# Substitutions in a minibinder against a bacterial cupin

The surface that the binder covered on its target, a bacterial Cupin 2 conserved barrel domain protein, consisted mostly of loops beside a short helical stretch. Acidic side chains lay there among hydrophobic ones and exposed backbone.

Target sequence: MFVDNLKFIEKTPMDVPGAVNVTKQVPIGSAEGWEDHVMRVFTITDMGNTPKHNHDWPHINYIIKGKGILHMDGKDNPVEEGSVAFVPSGVEHQFKSSVKGDFTFICIVPNKGEY

The starting design, a 76-residue minibinder, faced this surface with two helices.

Starting sequence: DIIEKIITNIRQIATYRTNLLKTLAKKKYLIETGEIKSPKGREEFDILTRIAIRITQKISRLSKLVIRLQIELANQ

Predicted structure:
């Protein structure tokens, strides 16, 4: 059983090639008892972006704050607070911020997607 | 499969231990500079305290999960 606020979850920089101004928080996963999935929260600042990549697991996204672009399968999809997305396994994608402030979204993946 | 889960959780514990040390270093910095004496510095210190407690709880729960997985492996 777990309830808390994101401000009490540590932020770590995303230290991979192609990531620009991205931090990660992992509020819910195995430590909280959700053994098959993990909820990650990414914040992109200052017009940054995630890497453009694909992977062999899907993810669900929900935009908490800000505005951006989800580039997915060669198409740019504007997203904003309240937007939802499903990125299938193997589909190339990238989140790009459209704001100088925070662009924050939830990313739920199976456990193999959290390393 | 069970061994891979054990390894993954141990790697996560190592990452959280690093994050805990960084969090504590930030708290120490606020004390050493005197910033903790300002209202803003006290608020930041209190937030960092809650973060440190949360990280410690994650380490504890992951350690218990590792123990459970080790017992499960031994029973195969």
């Amino acid at each position: 059983m777990f309830v808390d606020n994101l401000k009490f979850i540590e932020k770590t920089p995303m230290d991979v090639p192609g990531a620009v101004n991205v931090t990660k928080q992992v509020p819910i996963g195995s430590a909280e008892g959700w053994e098959d999935h993990v909820m990650r929260v990414f914040t992109i600042t200052d017009m940054g972006n995630t890497p453009k990549h694909n992977h062999d697991w899907p993810h669900i996204n929900y935009i908490i704050k800000g505005k951006g672009i989800l580039h997915m399968d060669g198409k740019d999809n504007p997203v904003e607070e309240g937007s939802v997305a499903f990125v299938p396994s193997g589909v190339e994608h990238q989140f790009k911020s459209s704001v100088k402030g925070d662009f924050t979204f939830i990313c739920i993946v199976p456990n193999k997607g959290e390393y | 499969d069970i061994i891979e889960k054990i390894i993954t959780n141990i790697r996560q514990i190592a990452t959280y231990r690093t994050n805990l040390l960084k969090t504590l270093a930030k708290k120490k910095y606020l004390i050493e500079t005197g910033e903790i004496k300002s209202p803003k510095g006290r608020e930041e210190f209190d937030i960092l305290t809650r973060i440190a407690i949360r990280i410690t709880q994650k380490i504890s729960r992951l350690s218990k999960l590792v123990i459970r997985l080790q017992i499960e492996l031994a029973n195969q």

All structures and binding effects described here were calculated, and only experiments could confirm them. Each step made one or more substitutions in the template, the best design up to that point, and was judged against it.

## Step 1: lysine 58 to tryptophan and leucine 62 to tyrosine

Predicted affinity fell sharply with this pair. In the template, binder Lys58 hydrogen-bonded to the backbone of target Val26 and Pro27 and formed a salt bridge with Glu32, while binder Leu62 rested against target Ser30 and Ala31. The variant could not be placed reliably on the target, so lost charge pairing and aromatic crowding were only plausible causes.

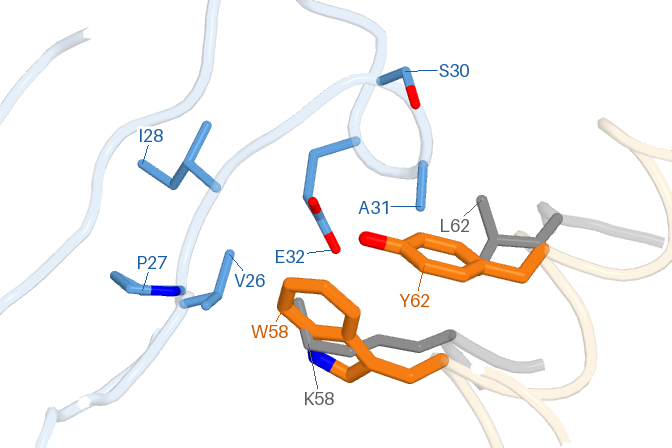
Lysine 58 to tryptophan and leucine 62 to tyrosine, with old side chains gray, new ones orange, and target residues including Val26, Pro27, Ala31 and Glu32 blue. Throughout, dashed lines are the polar contacts of just the one model drawn; the text counts only contacts that most of the models share.

## Step 2: arginine 61 to asparagine

This substitution was predicted to be beneficial. Both side chains lay against target Ala31, but asparagine added a hydrogen bond to its backbone, probably because the short amide suited so near a partner. The variant became the template.

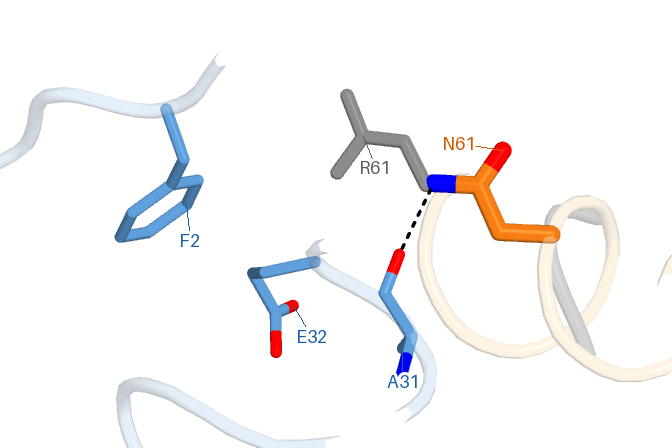
Arginine 61 to asparagine, with target Phe2, Ala31 and Glu32.

## Step 3: isoleucine 51 to methionine

The change was predicted to be neutral. Methionine preserved the packing against target Phe8 and Glu10 and also reached Ile9, but binder Tyr16 lost touch with target Glu10. Gain and loss may have cancelled, and the template kept Ile51.

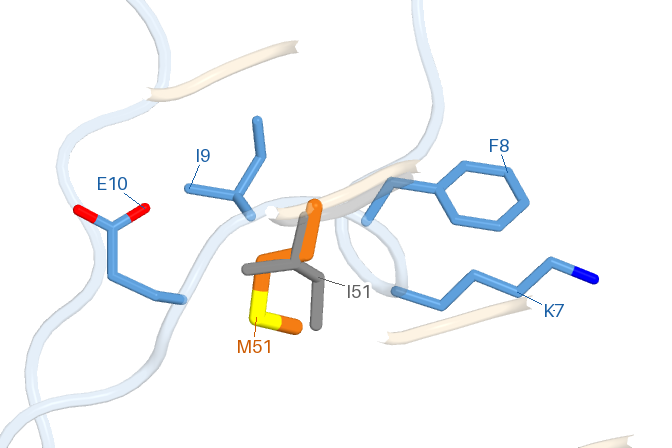
Isoleucine 51 to methionine, beside target Phe8, Ile9 and Glu10.

## Step 4: isoleucine 55 to histidine and leucine 65 to asparagine

By the model, this variant was much less likely to bind. Binder His55 gained a hydrogen bond to target Glu10, and binder Asn65 one to the backbone of target Ser30, while binder Tyr16 came away from Glu10. The new bonds may not have repaid the loss of hydrophobic side chains. Neither substitution could be blamed alone, and neither was kept.

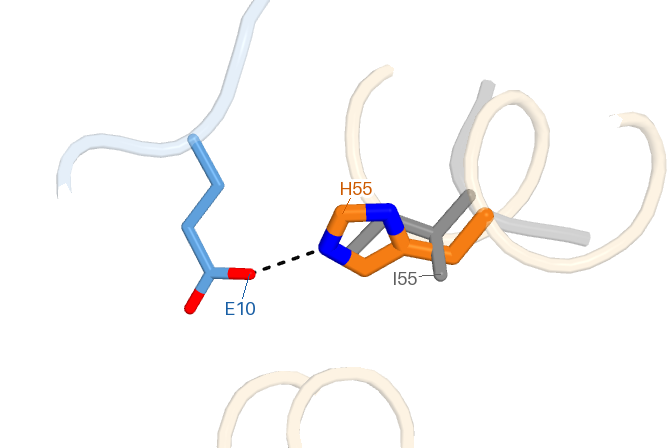
Isoleucine 55 to histidine, with target Glu10.

## Step 5: arginine 54 to lysine

Predicted affinity held about level. Lysine retained the salt bridge to target Asp4 and the packing against Phe2, giving up the contact with Ile9. The positive charge seemed to matter more than its exact shape, and the template stayed as it was.

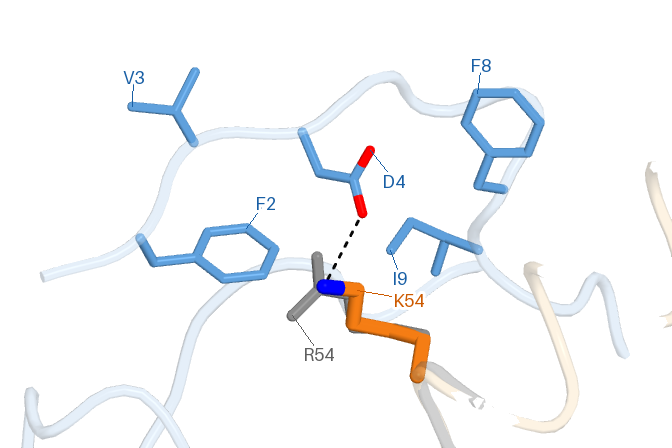
Arginine 54 to lysine, near target Phe2, Asp4 and Ile9.

## Step 6: threonine 8 to methionine and threonine 18 to valine

Together, these substitutions were predicted to improve binding. Neither threonine had made lasting contact with the target. Binder Met8 now reached target Tyr115, a reasonable aromatic partner for its flexible, sulfur-containing side chain, while binder Val18 remained off the interface. Their contributions were not separated, and both entered the template.

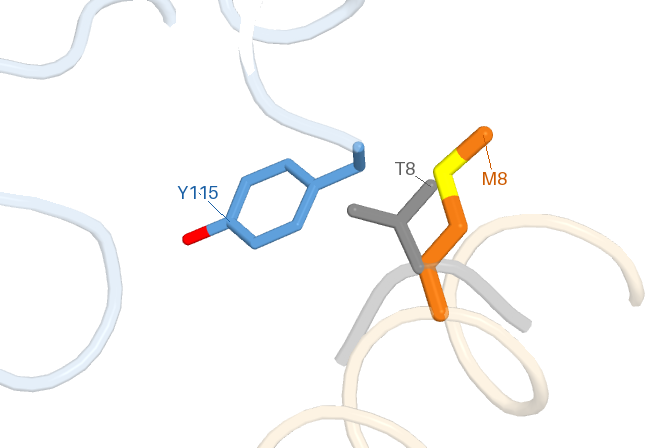
Threonine 8 to methionine, with target Tyr115.

## Step 7: arginine 50 to aspartate

The charge reversal was predicted to be deleterious. Aspartate still touched target Phe8, but the salt bridge to target Asp4 disappeared, and the like charges probably repelled each other. Nearby, binder Ile47 left target Phe8, and binder Arg54 shifted onto it from target Phe2 and Ile9. The template kept Arg50.

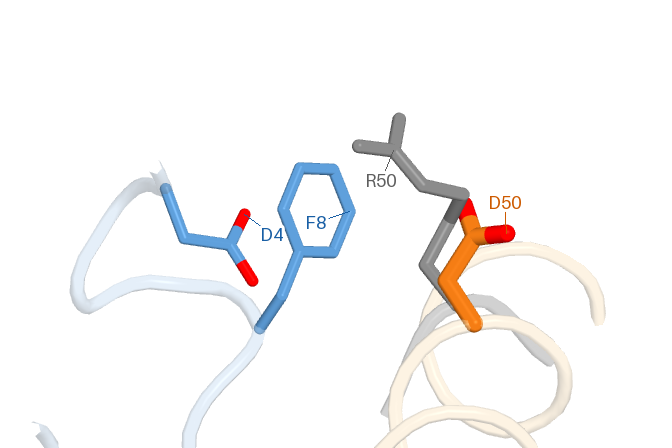
Arginine 50 to aspartate, beside target Asp4 and Phe8.

## Step 8: lysine 40 to glutamate

This reversal left predicted affinity essentially unchanged. Neither residue engaged the target consistently, which likely explained why charge mattered less here than at binder position 50. Glutamate was not adopted.

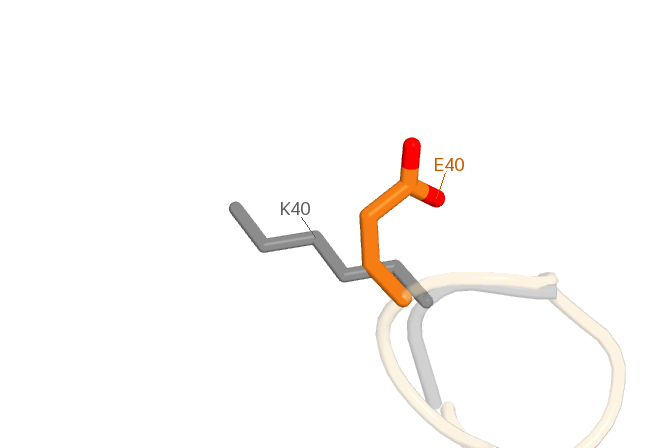
Lysine 40 to glutamate, with no target residue near enough to draw.

## Step 9: glutamine 12 to tryptophan

Predicted affinity rose with this substitution. Glutamine had only grazed target Glu114, whereas tryptophan packed against both Glu114 and Val26. Its broad ring apparently covered surface that the slimmer, polar side chain had left open. Trp12 joined the template.

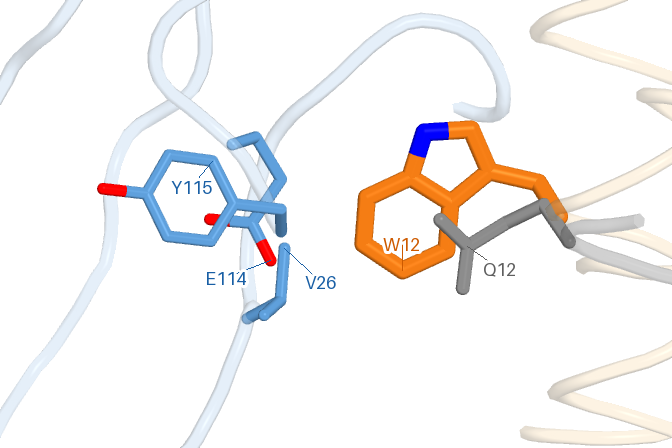
Glutamine 12 to tryptophan, with target Val26, Glu114 and Tyr115.

## Step 10: leucine 65 to proline

Proline was predicted to impair binding. The template's Leu65 leaned on target Glu35, and this contact vanished, along with the salt bridge from binder Arg68 to Glu35 and the hydrogen bond from binder Asn9 to target Ser30. Proline lacks a backbone amide hydrogen and may have distorted the second helix. It was set aside.

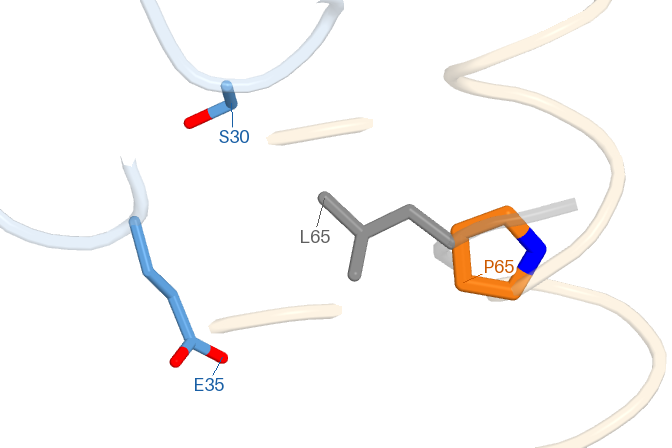
Leucine 65 to proline, near target Ser30 and Glu35.

## Step 11: arginine 50 to tyrosine

A large fall in predicted affinity followed. Like aspartate, tyrosine maintained contact with target Phe8 but forfeited the salt bridge to Asp4, suggesting that this position needed a positive charge. Elsewhere, binder Trp12 gained contacts while binder Asn9 and Arg54 lost ground. The contacts did not explain why this fall was steeper than with aspartate. Arg50 again stayed.

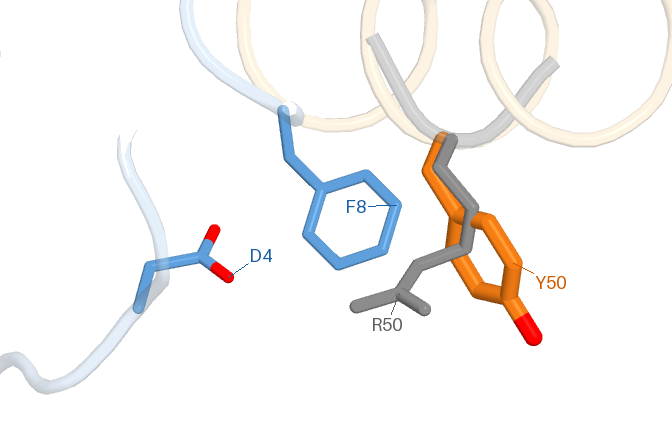
Arginine 50 to tyrosine, with target Asp4 and Phe8.

## Step 12: asparagine 9 to isoleucine

By the model, the variant was about as likely to bind as the template. The hydrogen bond to target Ser30 was lost, as was the contact of binder Tyr16 with target Glu10. Binder Trp12 perhaps compensated by touching target Asn111 and hydrogen-bonding to the backbone of Glu114. The template retained Asn9.

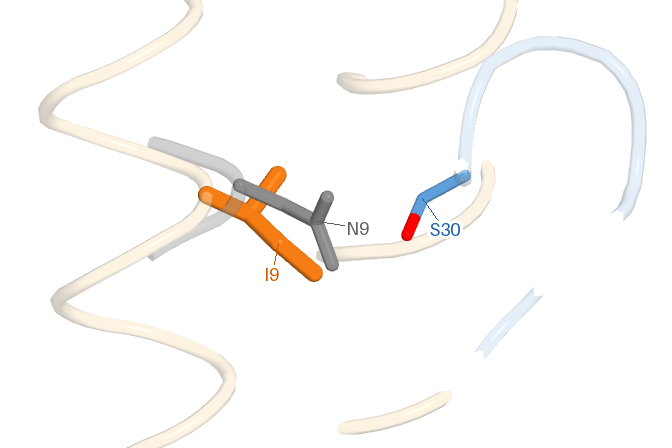
Asparagine 9 to isoleucine, beside target Ser30.

## Step 13: leucine 62 to threonine

Predicted affinity fell. Leucine had covered target Ser30 and Ala31, but threonine merely brushed Ala31. Among other shifts, binder Arg54 lost its salt bridge to target Asp4. Threonine, shorter and less suited to a helix, probably filled this space poorly and was not kept.

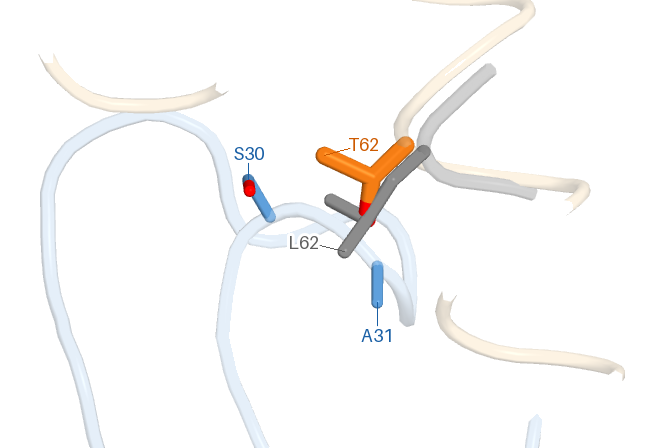
Leucine 62 to threonine, with target Ser30 and Ala31.

## Step 14: leucine 62 to tyrosine

On its own, this substitution was predicted to be strongly deleterious. Tyrosine met target Ala31 but no longer Ser30. Binder Lys58 lost its hold on target Pro27 and Ala31, and binder Arg68 its salt bridge to target Glu35, as though the ring had wedged the helix away. Tyrosine might therefore have sufficed to cause the fall in step 1, although the template differed. Leu62 remained.

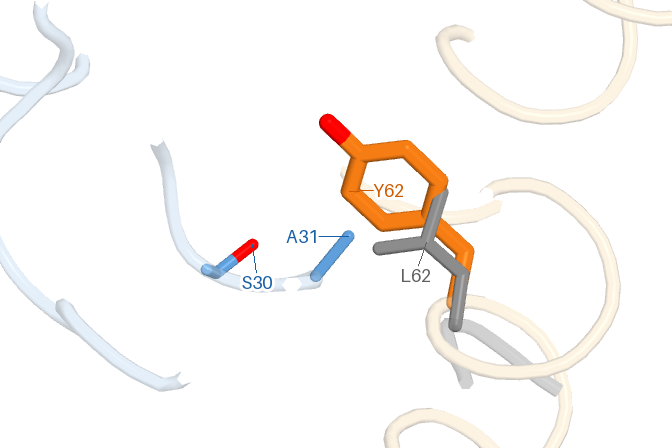
Leucine 62 to tyrosine, near target Ser30 and Ala31.

## Step 15: isoleucine 51 to asparagine and isoleucine 55 to asparagine

The pair was predicted to impair binding severely. The isoleucines had between them packed against target Phe8 and Glu10, which the asparagines scarcely reached. Binder Tyr16 also lost its packing against Glu10, and binder Asn19 its hydrogen bond there. Hydrophobic bulk at one or both positions seemed to support this patch, and the template was unchanged.

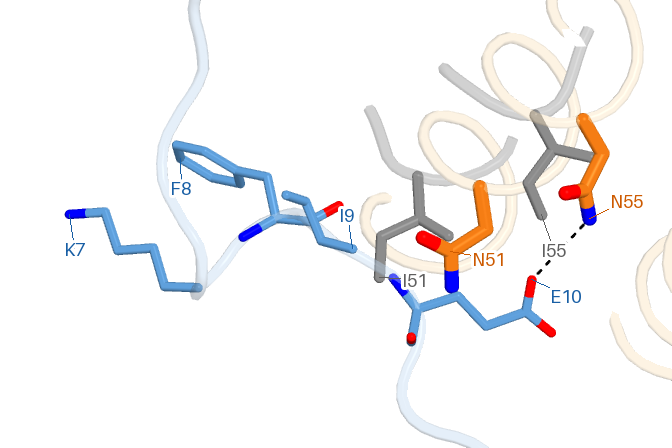
Isoleucine 51 to asparagine and isoleucine 55 to asparagine, with target Phe8, Ile9 and Glu10.

## Step 16: lysine 58 to threonine and leucine 62 to arginine

These substitutions made the design far less likely to bind, by the model. No dependable arrangement of the complex emerged, so new contacts could not be read. Threonine presumably lacked the reach and charge to pair with target Glu32, and arginine may have fitted leucine's space badly. Both were discarded.

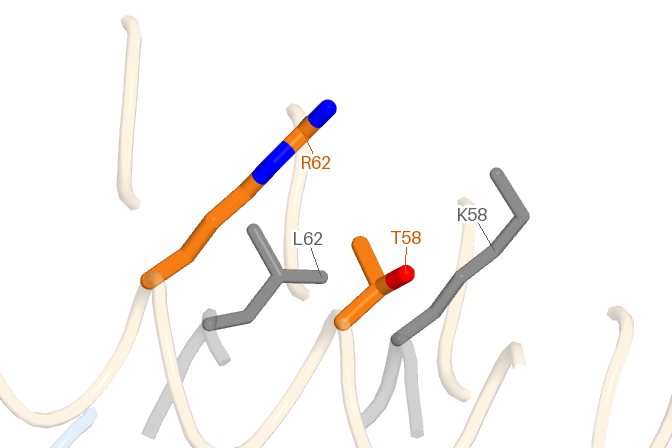
Lysine 58 to threonine and leucine 62 to arginine, with the old binder overlaid on the new pose and no target residue near enough to draw.

## The resulting design

The best design was the template from step 9, with predicted affinity far above that of the start. It carried threonine 8 to methionine, glutamine 12 to tryptophan, threonine 18 to valine and arginine 61 to asparagine. In its confidently modelled interface, binder Met8 lay against target Asn111 rather than Tyr115.

Final sequence: DIIEKIIMNIRWIATYRVNLLKTLAKKKYLIETGEIKSPKGREEFDILTRIAIRITQKISNLSKLVIRLQIELANQ

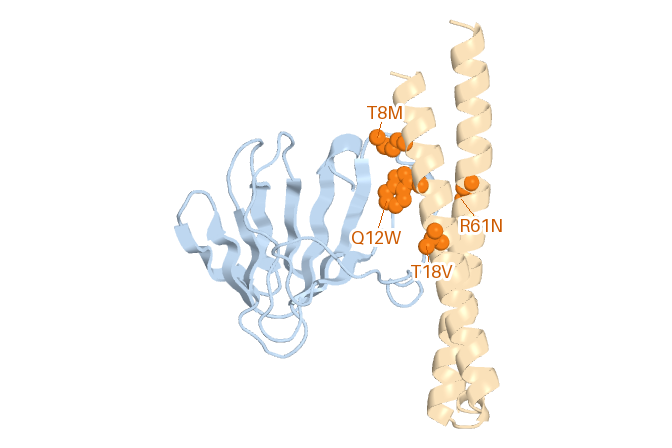
The whole final complex, with the target pale blue, the binder pale orange and side chains that differ from the start as orange spheres.

## What the predictions favored

The binder's second helix carried most of the interface. The predictions favored positive charges at binder positions 50 and 54, facing target Asp4, with lysine acceptable at 54. Binder Lys58 and Arg68 paired with target Glu32 and Glu35, though neither was varied alone. Aliphatic side chains suited binder positions 51 and 55, near target Phe8 and Glu10, and leucine suited position 62, over target Ser30 and Ala31.

Around this core, the predictions favored a large aromatic at binder position 12, a short hydrogen-bonding amide at 61, and methionine at 8 together with valine at 18. They argued against removing the positive charge at 50, making 51 and 55 both polar, putting threonine or tyrosine at 62, replacing 58 and 62 together, and placing proline in the helix at 65.